The target is a C_GCAxxG_C_C family protein from unclassified Bacteroides.

Target sequence: MSKDAAHKLFTTGLNCAQSVLAAKSDLTGLSVTDSLKIATGFGAGMAKMQQICGAVTGAYMVIGALHGRVNPDDEASRDKTYGLIGAFNRRFIELHGSLNCRELLGVDLQSEEGVEEADREGYFQSKCAKFVEDAEKIIDEILK

Starting minibinder sequence: MTKFEEYYEKAKKAIEEGLPQEGLVYLLFLIIEYDDGEVDKPEALKALEEARDLMLKNFPQYKNAKMFKVAEEKIKELKQ

Here is the predicted structure of the unmutated complex.
Amino acid sequence: MSKDAAHKLFTTGLNCAQSVLAAKSDLTGLSVTDSLKIATGFGAGMAKMQQICGAVTGAYMVIGALHGRVNPDDEASRDKTYGLIGAFNRRFIELHGSLNCRELLGVDLQSEEGVEEADREGYFQSKCAKFVEDAEKIIDEILK
Amino acid sequence: MTKFEEYYEKAKKAIEEGLPQEGLVYLLFLIIEYDDGEVDKPEALKALEEARDLMLKNFPQYKNAKMFKVAEEKIKELKQ
Repeated sequence: MSKDAAHKLFTTGLNCAQSVLAAKSDLTGLSVTDSLKIATGFGAGMAKMQQICGAVTGAYMVIGALHGRVNPDDEASRDKTYGLIGAFNRRFIELHGSLNCRELLGVDLQSEEGVEEADREGYFQSKCAKFVEDAEKIIDEILK
Repeated sequence: MTKFEEYYEKAKKAIEEGLPQEGLVYLLFLIIEYDDGEVDKPEALKALEEARDLMLKNFPQYKNAKMFKVAEEKIKELKQ
């Protein structure tokens, strides 16, 4: 697996979710183009709503692409997918205290003042880049 | 075929098929393979320069894209 790929993609301007999903394109078998398109809307905690962090939803998409259920009767695939997502969530929360973008950043990106603070303090380059990096590491650990 | 060789072929294919953003992602994967010590400096530089030139030939409008500039800066660094 490529080391640091999601972090490097994020630093070039892709959002958190795009970075995590596209970094694993080789593993998932999804094209890079489809990965980028599918993940677009999950940036800034789901289109700037600051709900679930894009690094987290990006990880869900990776796990789903690998283990997701196709047949509605396939309880084993559903349960495995839920189990892996649960493991991801627990490890991410241990590192960062939350899955929620608003809580993780501590600023309101829907306010002008919040955006100005995030830009001035470099929260995207410091906090979000770390979330992306850690999400990629957790994915690599749980999918061994 | 090594991962470096595979990413190089995928970058060329993406560029030739009209998918410049995908090509740029594979360019970044080439850089990662070099940074991880999986390929030596001359081989990495040759592949990056060839892919960069192919990008400019087919998609000159991307010369100012941030991801393309990252590849250009890496090439410049490797030549030092």

All structures and effects on binding described here are predicted by a model, not measured in a laboratory.

The first candidate carries Glu22Arg in binder helix 2 and Lys66Phe in helix 4, and it scores far below the starting design, our initial reference. Glu22 rests against target Val32 and hydrogen-bonds to Thr33, including its backbone, while Lys66 bonds to the backbone of target Thr11 and touches Thr12. The candidate cannot be placed reliably on the target. Arginine is a poor substitute for a hydrogen-bond acceptor and phenylalanine has no polar group, so either mutation could be responsible.

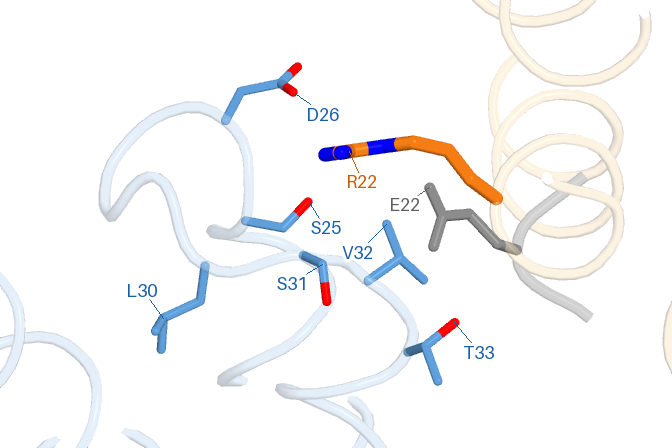
Glu22Arg near target Ser31, Val32 and Thr33, with the old side chain in gray, the new one in orange and target residues in blue. Only one of the repeated predictions is pictured each time, with dashes for its possible hydrogen bonds; some don't hold up in repeat predictions, and the text doesn't count them.

Phe29Tyr and Asp36Glu, both in helix 2, score below the reference. Phe29 lies against target Ala23, and Asp36 only grazes target Lys3. The new binding mode is uncertain, but a tyrosine hydroxyl may be hard to accommodate in the nonpolar surroundings of position 29.

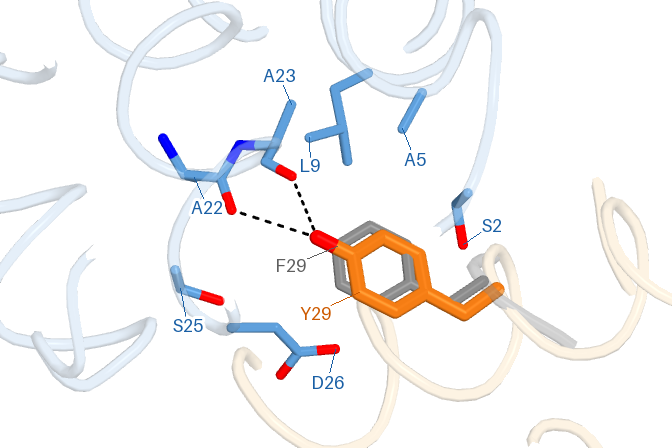
Phe29Tyr among target Leu9, Ala22, Ala23 and Asp26.

With Leu28Ile in helix 2 and Met67Ile in helix 4, the candidate scores far above the reference. Leu28 hardly reaches target Leu9 and Thr12, whereas Ile28 settles against both and against Lys8. Ile67 keeps methionine's contact with target Thr12 but gives up Leu14, and binder Tyr7 gains contact and a hydrogen bond with target Asp26. The branched Ile28 plausibly fits this target helix more closely, although its share cannot be separated from that of Ile67. This candidate becomes the reference.

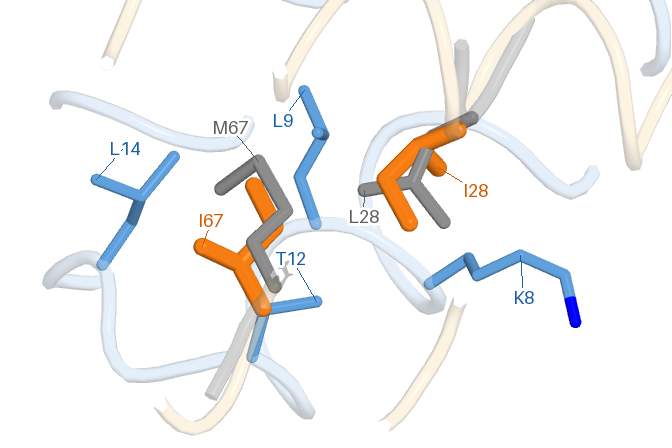
Leu28Ile and Met67Ile beside target Lys8, Leu9, Thr12 and Leu14.

Asp36Glu, now paired with Ala51Val in helix 3, scores above the reference. Position 36 trades a hydrogen bond to target Ser2 for a packing contact with it, and position 51 has no lasting target contact before or after. These contacts do not clearly explain the gain. Both mutations are carried forward.

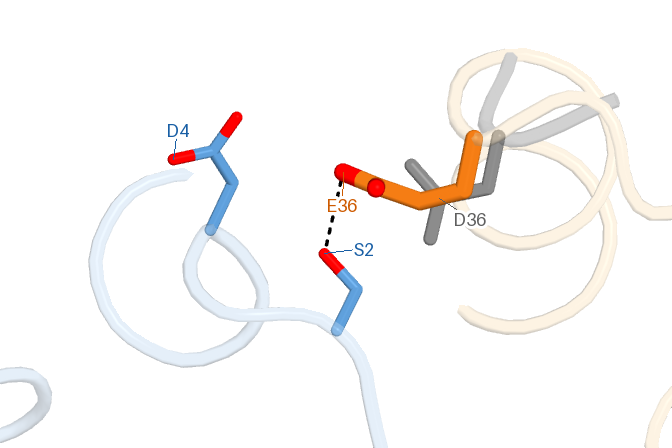
Asp36Glu near target Ser2 and Asp4.

The combination of Glu22His, Glu36Leu and Ile67Ser falls far below the reference. It replaces the carboxylate bonded to target Thr33, the acid beside Ser2 and the hydrocarbon resting on Thr12. No dependable arrangement emerges, and with separate sites altered at once, the cause stays open.

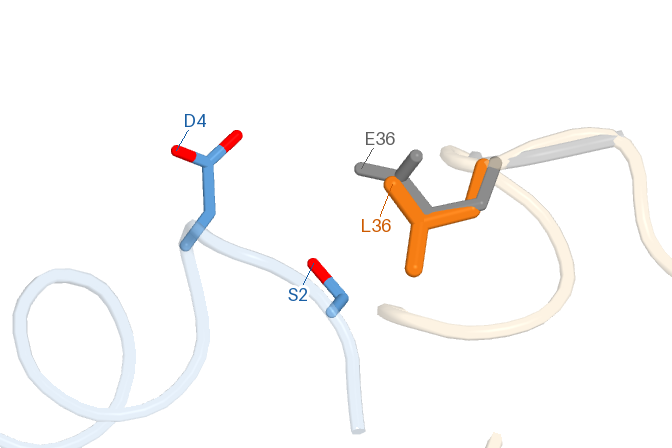
Glu36Leu near target Ser2 and Asp4, with the variant laid onto the earlier design's pose.

Tyr7Ala in helix 1, with Val25Met and Ile28Ser in helix 2, also scores far below the reference. Tyr7 touches target Met1 and bonds to Asp26, Val25 sits against target Leu9 and Val32, and Ile28 covers target Lys8, Leu9 and Thr12. The model finds no convincing placement. Alanine and serine remove much of the contact surface, and methionine may be too long for valine's space.

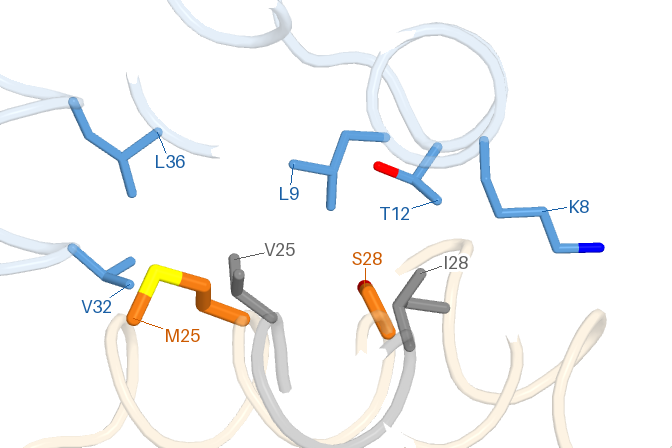
Val25Met and Ile28Ser near target Lys8, Leu9, Thr12 and Val32, with the variant laid onto the earlier design's pose.

Next come Ile28Leu and Phe29Tyr, which land far below the reference. Ile28 and Phe29 both lean on target Leu9, with the ring also reaching Met1, and the mutated complex is too uncertain to read. Leucine fit loosely in the starting design, and both Tyr29 candidates lose ground, suggesting a preference for isoleucine next to an unsubstituted ring.

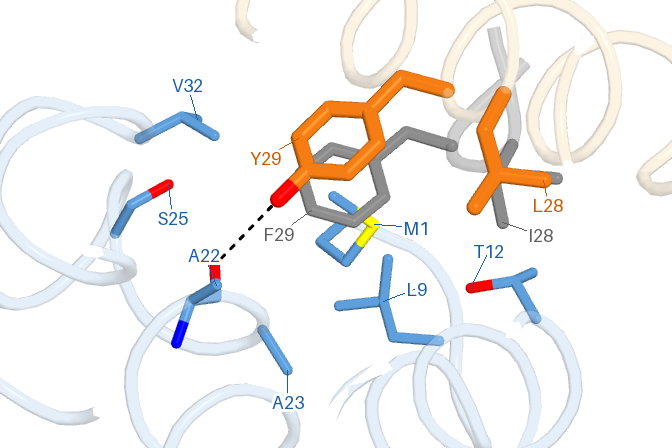
Phe29Tyr and Ile28Leu near target Met1, Leu9, Thr12 and Ala23.

Glu22Phe with Lys66Asn puts the score far below the reference. Phenylalanine cannot reproduce the hydrogen bonds to target Thr33, and asparagine is probably too short to reach the Thr11 backbone as lysine does. As with the earlier mutations at these positions, no reliable complex results.

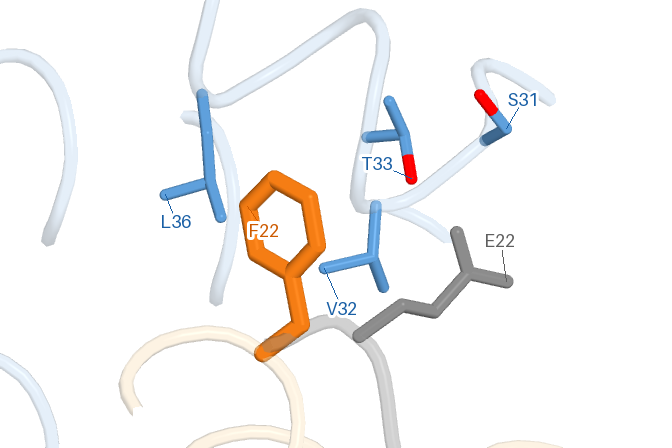
Glu22Phe beside target Ser31, Val32, Thr33 and Leu36.

A candidate with Glu6Asp in helix 1 and Glu33Trp in helix 2 scores far below the reference. Glu6 sits near the like charge of target Asp26, and Glu33 merely brushes target Met1 and Ser2. Such marginal contacts do little to explain why the placement becomes uncertain, though tryptophan might crowd the target's N-terminus.

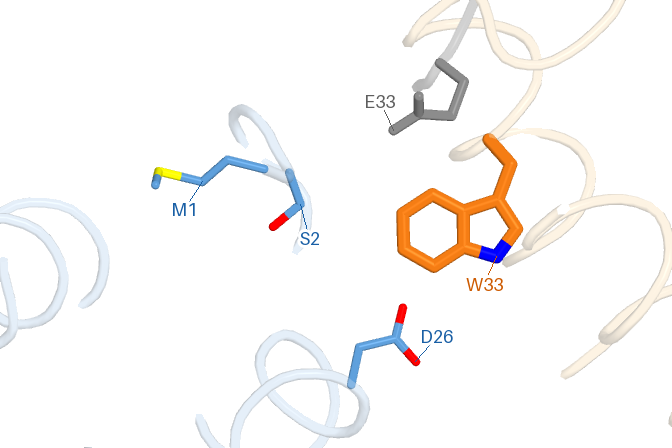
Glu33Trp near target Met1, Ser2 and Asp26.

Tyr7Phe and the helix 2 mutation Ile32Glu score about level with the reference, which is retained. Phe7 still touches target Asp26 but loses the hydrogen bond and the Met1 contact. Glu32 keeps isoleucine's contacts with target Ala5 and Lys8, adds a salt bridge to Lys8 and bonds to the backbone of target Lys3 and Asp4. Binder Asp35 also pairs with Lys8. These gains may be offset by the lost tyrosine bond and by repulsion between Glu32 and target Asp4.

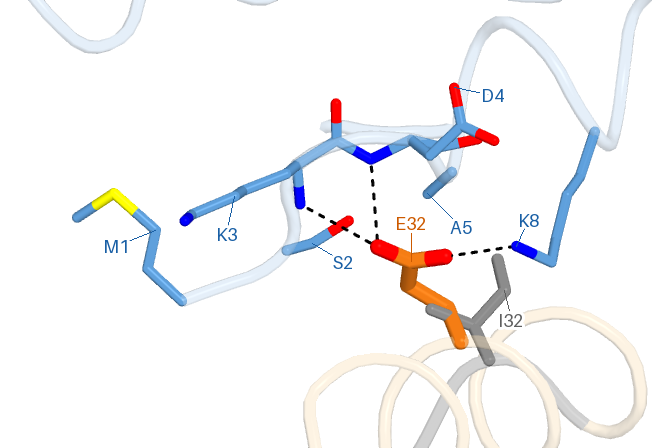
Ile32Glu among target Ser2, Lys3, Asp4, Ala5 and Lys8.

Together, Val25Ala, Ile32Val and Ile67Leu drop the score far below the reference. Ala25 loses target Leu9 and only skims Val32 and Leu36. Binder Val32 adds target Met1 and Leu9 to the Ala5 and Lys8 contacts, and Leu67 stays on Thr12. Elsewhere, binder Lys10 loses its salt bridge to target Asp26, and Glu22 loses target Val32 and the Thr33 backbone bond. The smaller side chains may let helix 2 shift at the expense of these polar contacts.

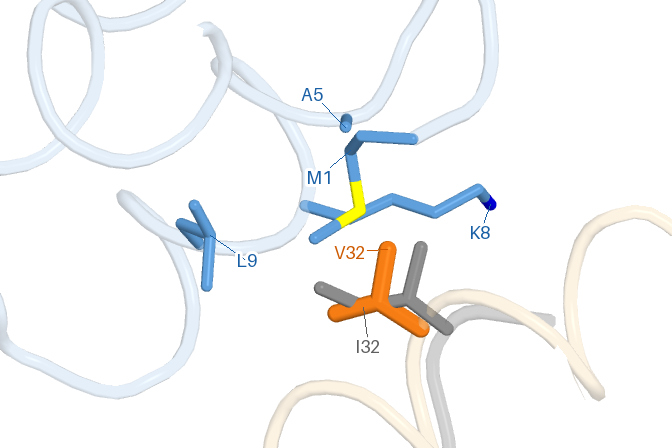
Ile32Val near target Met1, Ala5, Lys8 and Leu9, with the old binder laid onto the new pose.

For Tyr7Met and Glu36Arg, the score is far below the reference. Neither new side chain holds a target contact, so those with Met1, Ser2 and Asp26 disappear from these positions. Binder Val25 and Ile28 also lose target Leu9, and Phe29 loses Met1. Mutations at the rim appear able to loosen the hydrophobic center.

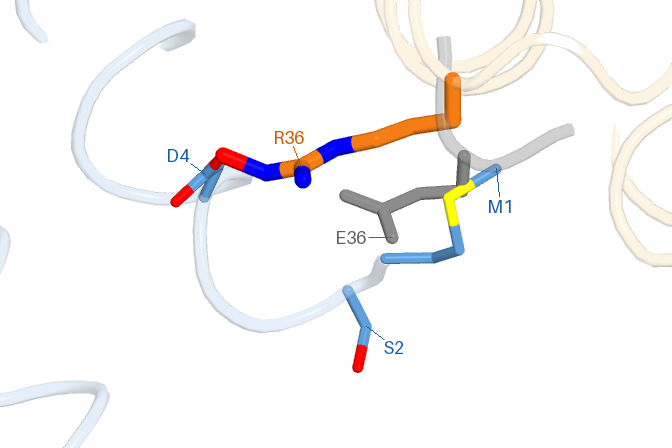
Glu36Arg near target Met1, Ser2 and Asp4.

Ile15Val in helix 1, with Gln21Met and Leu27Met in helix 2, scores above the reference. Positions 15 and 27 remain without steady target contacts, and Met21, like the glutamine, only brushes target Leu14 and Leu36. Binder Glu36 gains a contact with target Lys3. Methionine may suit the nearby leucines, or the binder's own packing may improve, but the contacts do not settle it. This is the new reference.

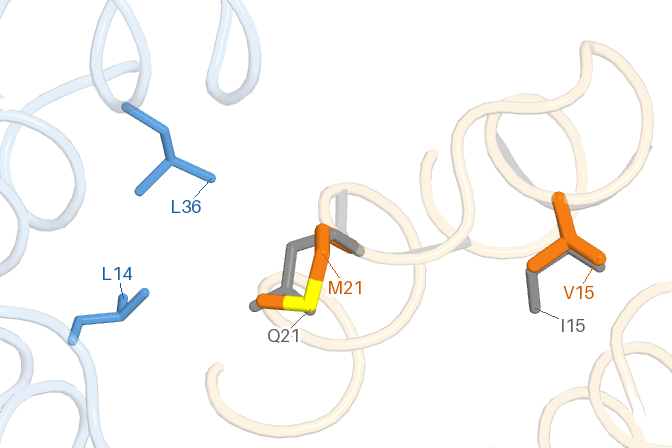
Gln21Met and Ile15Val, shown with target Leu14 and Leu36.

Introducing Glu22Asp, Ile28Val and Ile67Gly leaves the candidate below the reference. Asp22 preserves the hydrogen bonds to target Thr33, and Val28 still meets target Lys8 and Leu9. Gly67 barely reaches target Thr12, and neighboring Lys66 loses its bond to the Thr11 backbone. The contacts point toward a weaker hold by helix 4, which glycine may also destabilize.

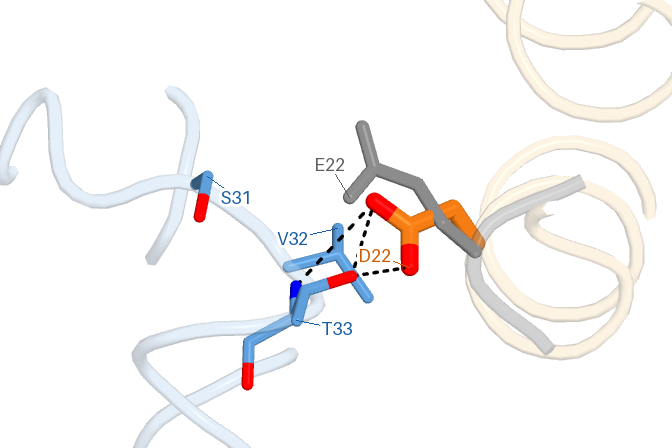
Glu22Asp beside target Ser31, Val32 and Thr33.

Ile28Leu returns with Glu43Lys in helix 3, and the pair scores below the reference. Isoleucine's firm contact with target Lys8 and Leu9 gives way to a glancing one with Leu9 and Thr12. Position 43 has no steady target contact in either form, so leucine's shape is the likelier cause, though the charge reversal could contribute.

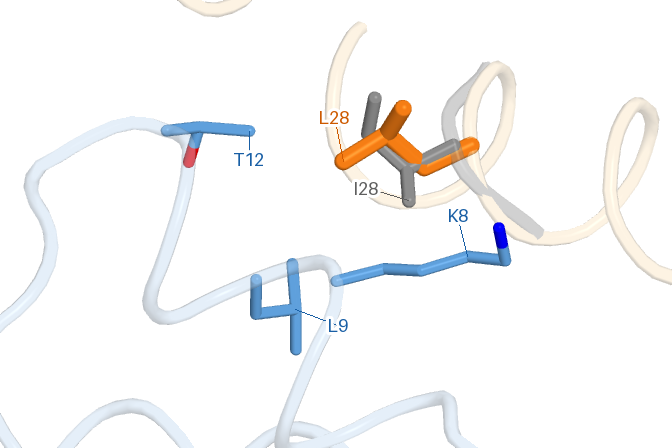
Ile28Leu against target Lys8, Leu9 and Thr12.

Ile28Ala and Glu36Asp score far below the reference. They shorten the side chains resting on target Lys8 and Leu9 and on target Lys3, and the complex can no longer be modelled with confidence. Asp36 was tolerated in earlier references, so the lost bulk at position 28 is the stronger suspect.

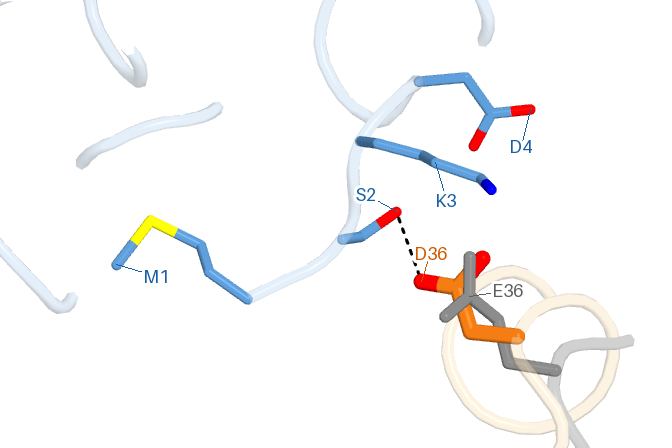
Glu36Asp near target Met1, Ser2, Lys3 and Asp4.

Met21Asp, with Ala44Gly in helix 3, comes in far below the reference. Met21 lightly touches target Leu14 and Leu36, while Ala44 makes no lasting target contact. No trustworthy placement is found. A charge beside the leucines could be costly, and both new residues favor helices less than those they replace.

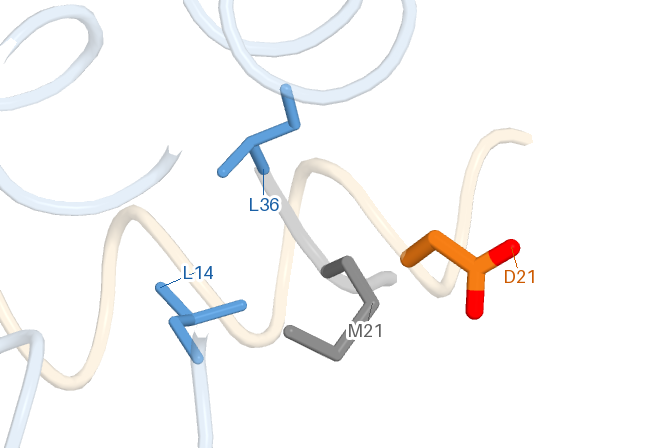
Met21Asp near target Leu14 and Leu36.

The best design overall carries Ile15Val, Gln21Met, Leu27Met, Leu28Ile, Asp36Glu, Ala51Val and Met67Ile. It scores far above the starting design, and its predicted interface is confident.

Final sequence: MTKFEEYYEKAKKAVEEGLPMEGLVYMIFLIIEYDEGEVDKPEALKALEEVRDLMLKNFPQYKNAKIFKVAEEKIKELKQ

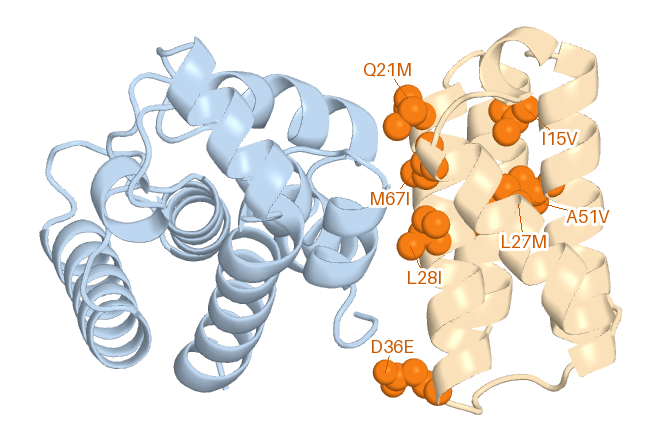
The final complex, with the target in pale blue, the binder in pale orange and side chains that differ from the start as orange spheres.

The predictions favor a closely fitted hydrophobic face on binder helix 2. Val25, Tyr26, Ile28 and Phe29 cover target Leu9, Ala23 and Val32, with isoleucine preferred over leucine at 28. Position 32 meets target Ala5 and Lys8 with isoleucine, though glutamate appears tolerable there.

Around this center, the favored binder offers an acid at 22 for target Thr33 and glutamate at 36 near the target's N-terminus. Its Lys3 and Lys10 form salt bridges with target Asp26, which Tyr7 also touches. On helix 4, Lys66 reaches the backbone of target Thr11, while the nonpolar Ile67 and Val70 cover Thr12.

Since every candidate combines mutations, individual preferences remain inferences. With that limit, the predictions argue against small side chains at 25, 28 and 67, tyrosine at 29, loss of the acid at 22 or 36, loss of the ring at 7, and aspartate at 21.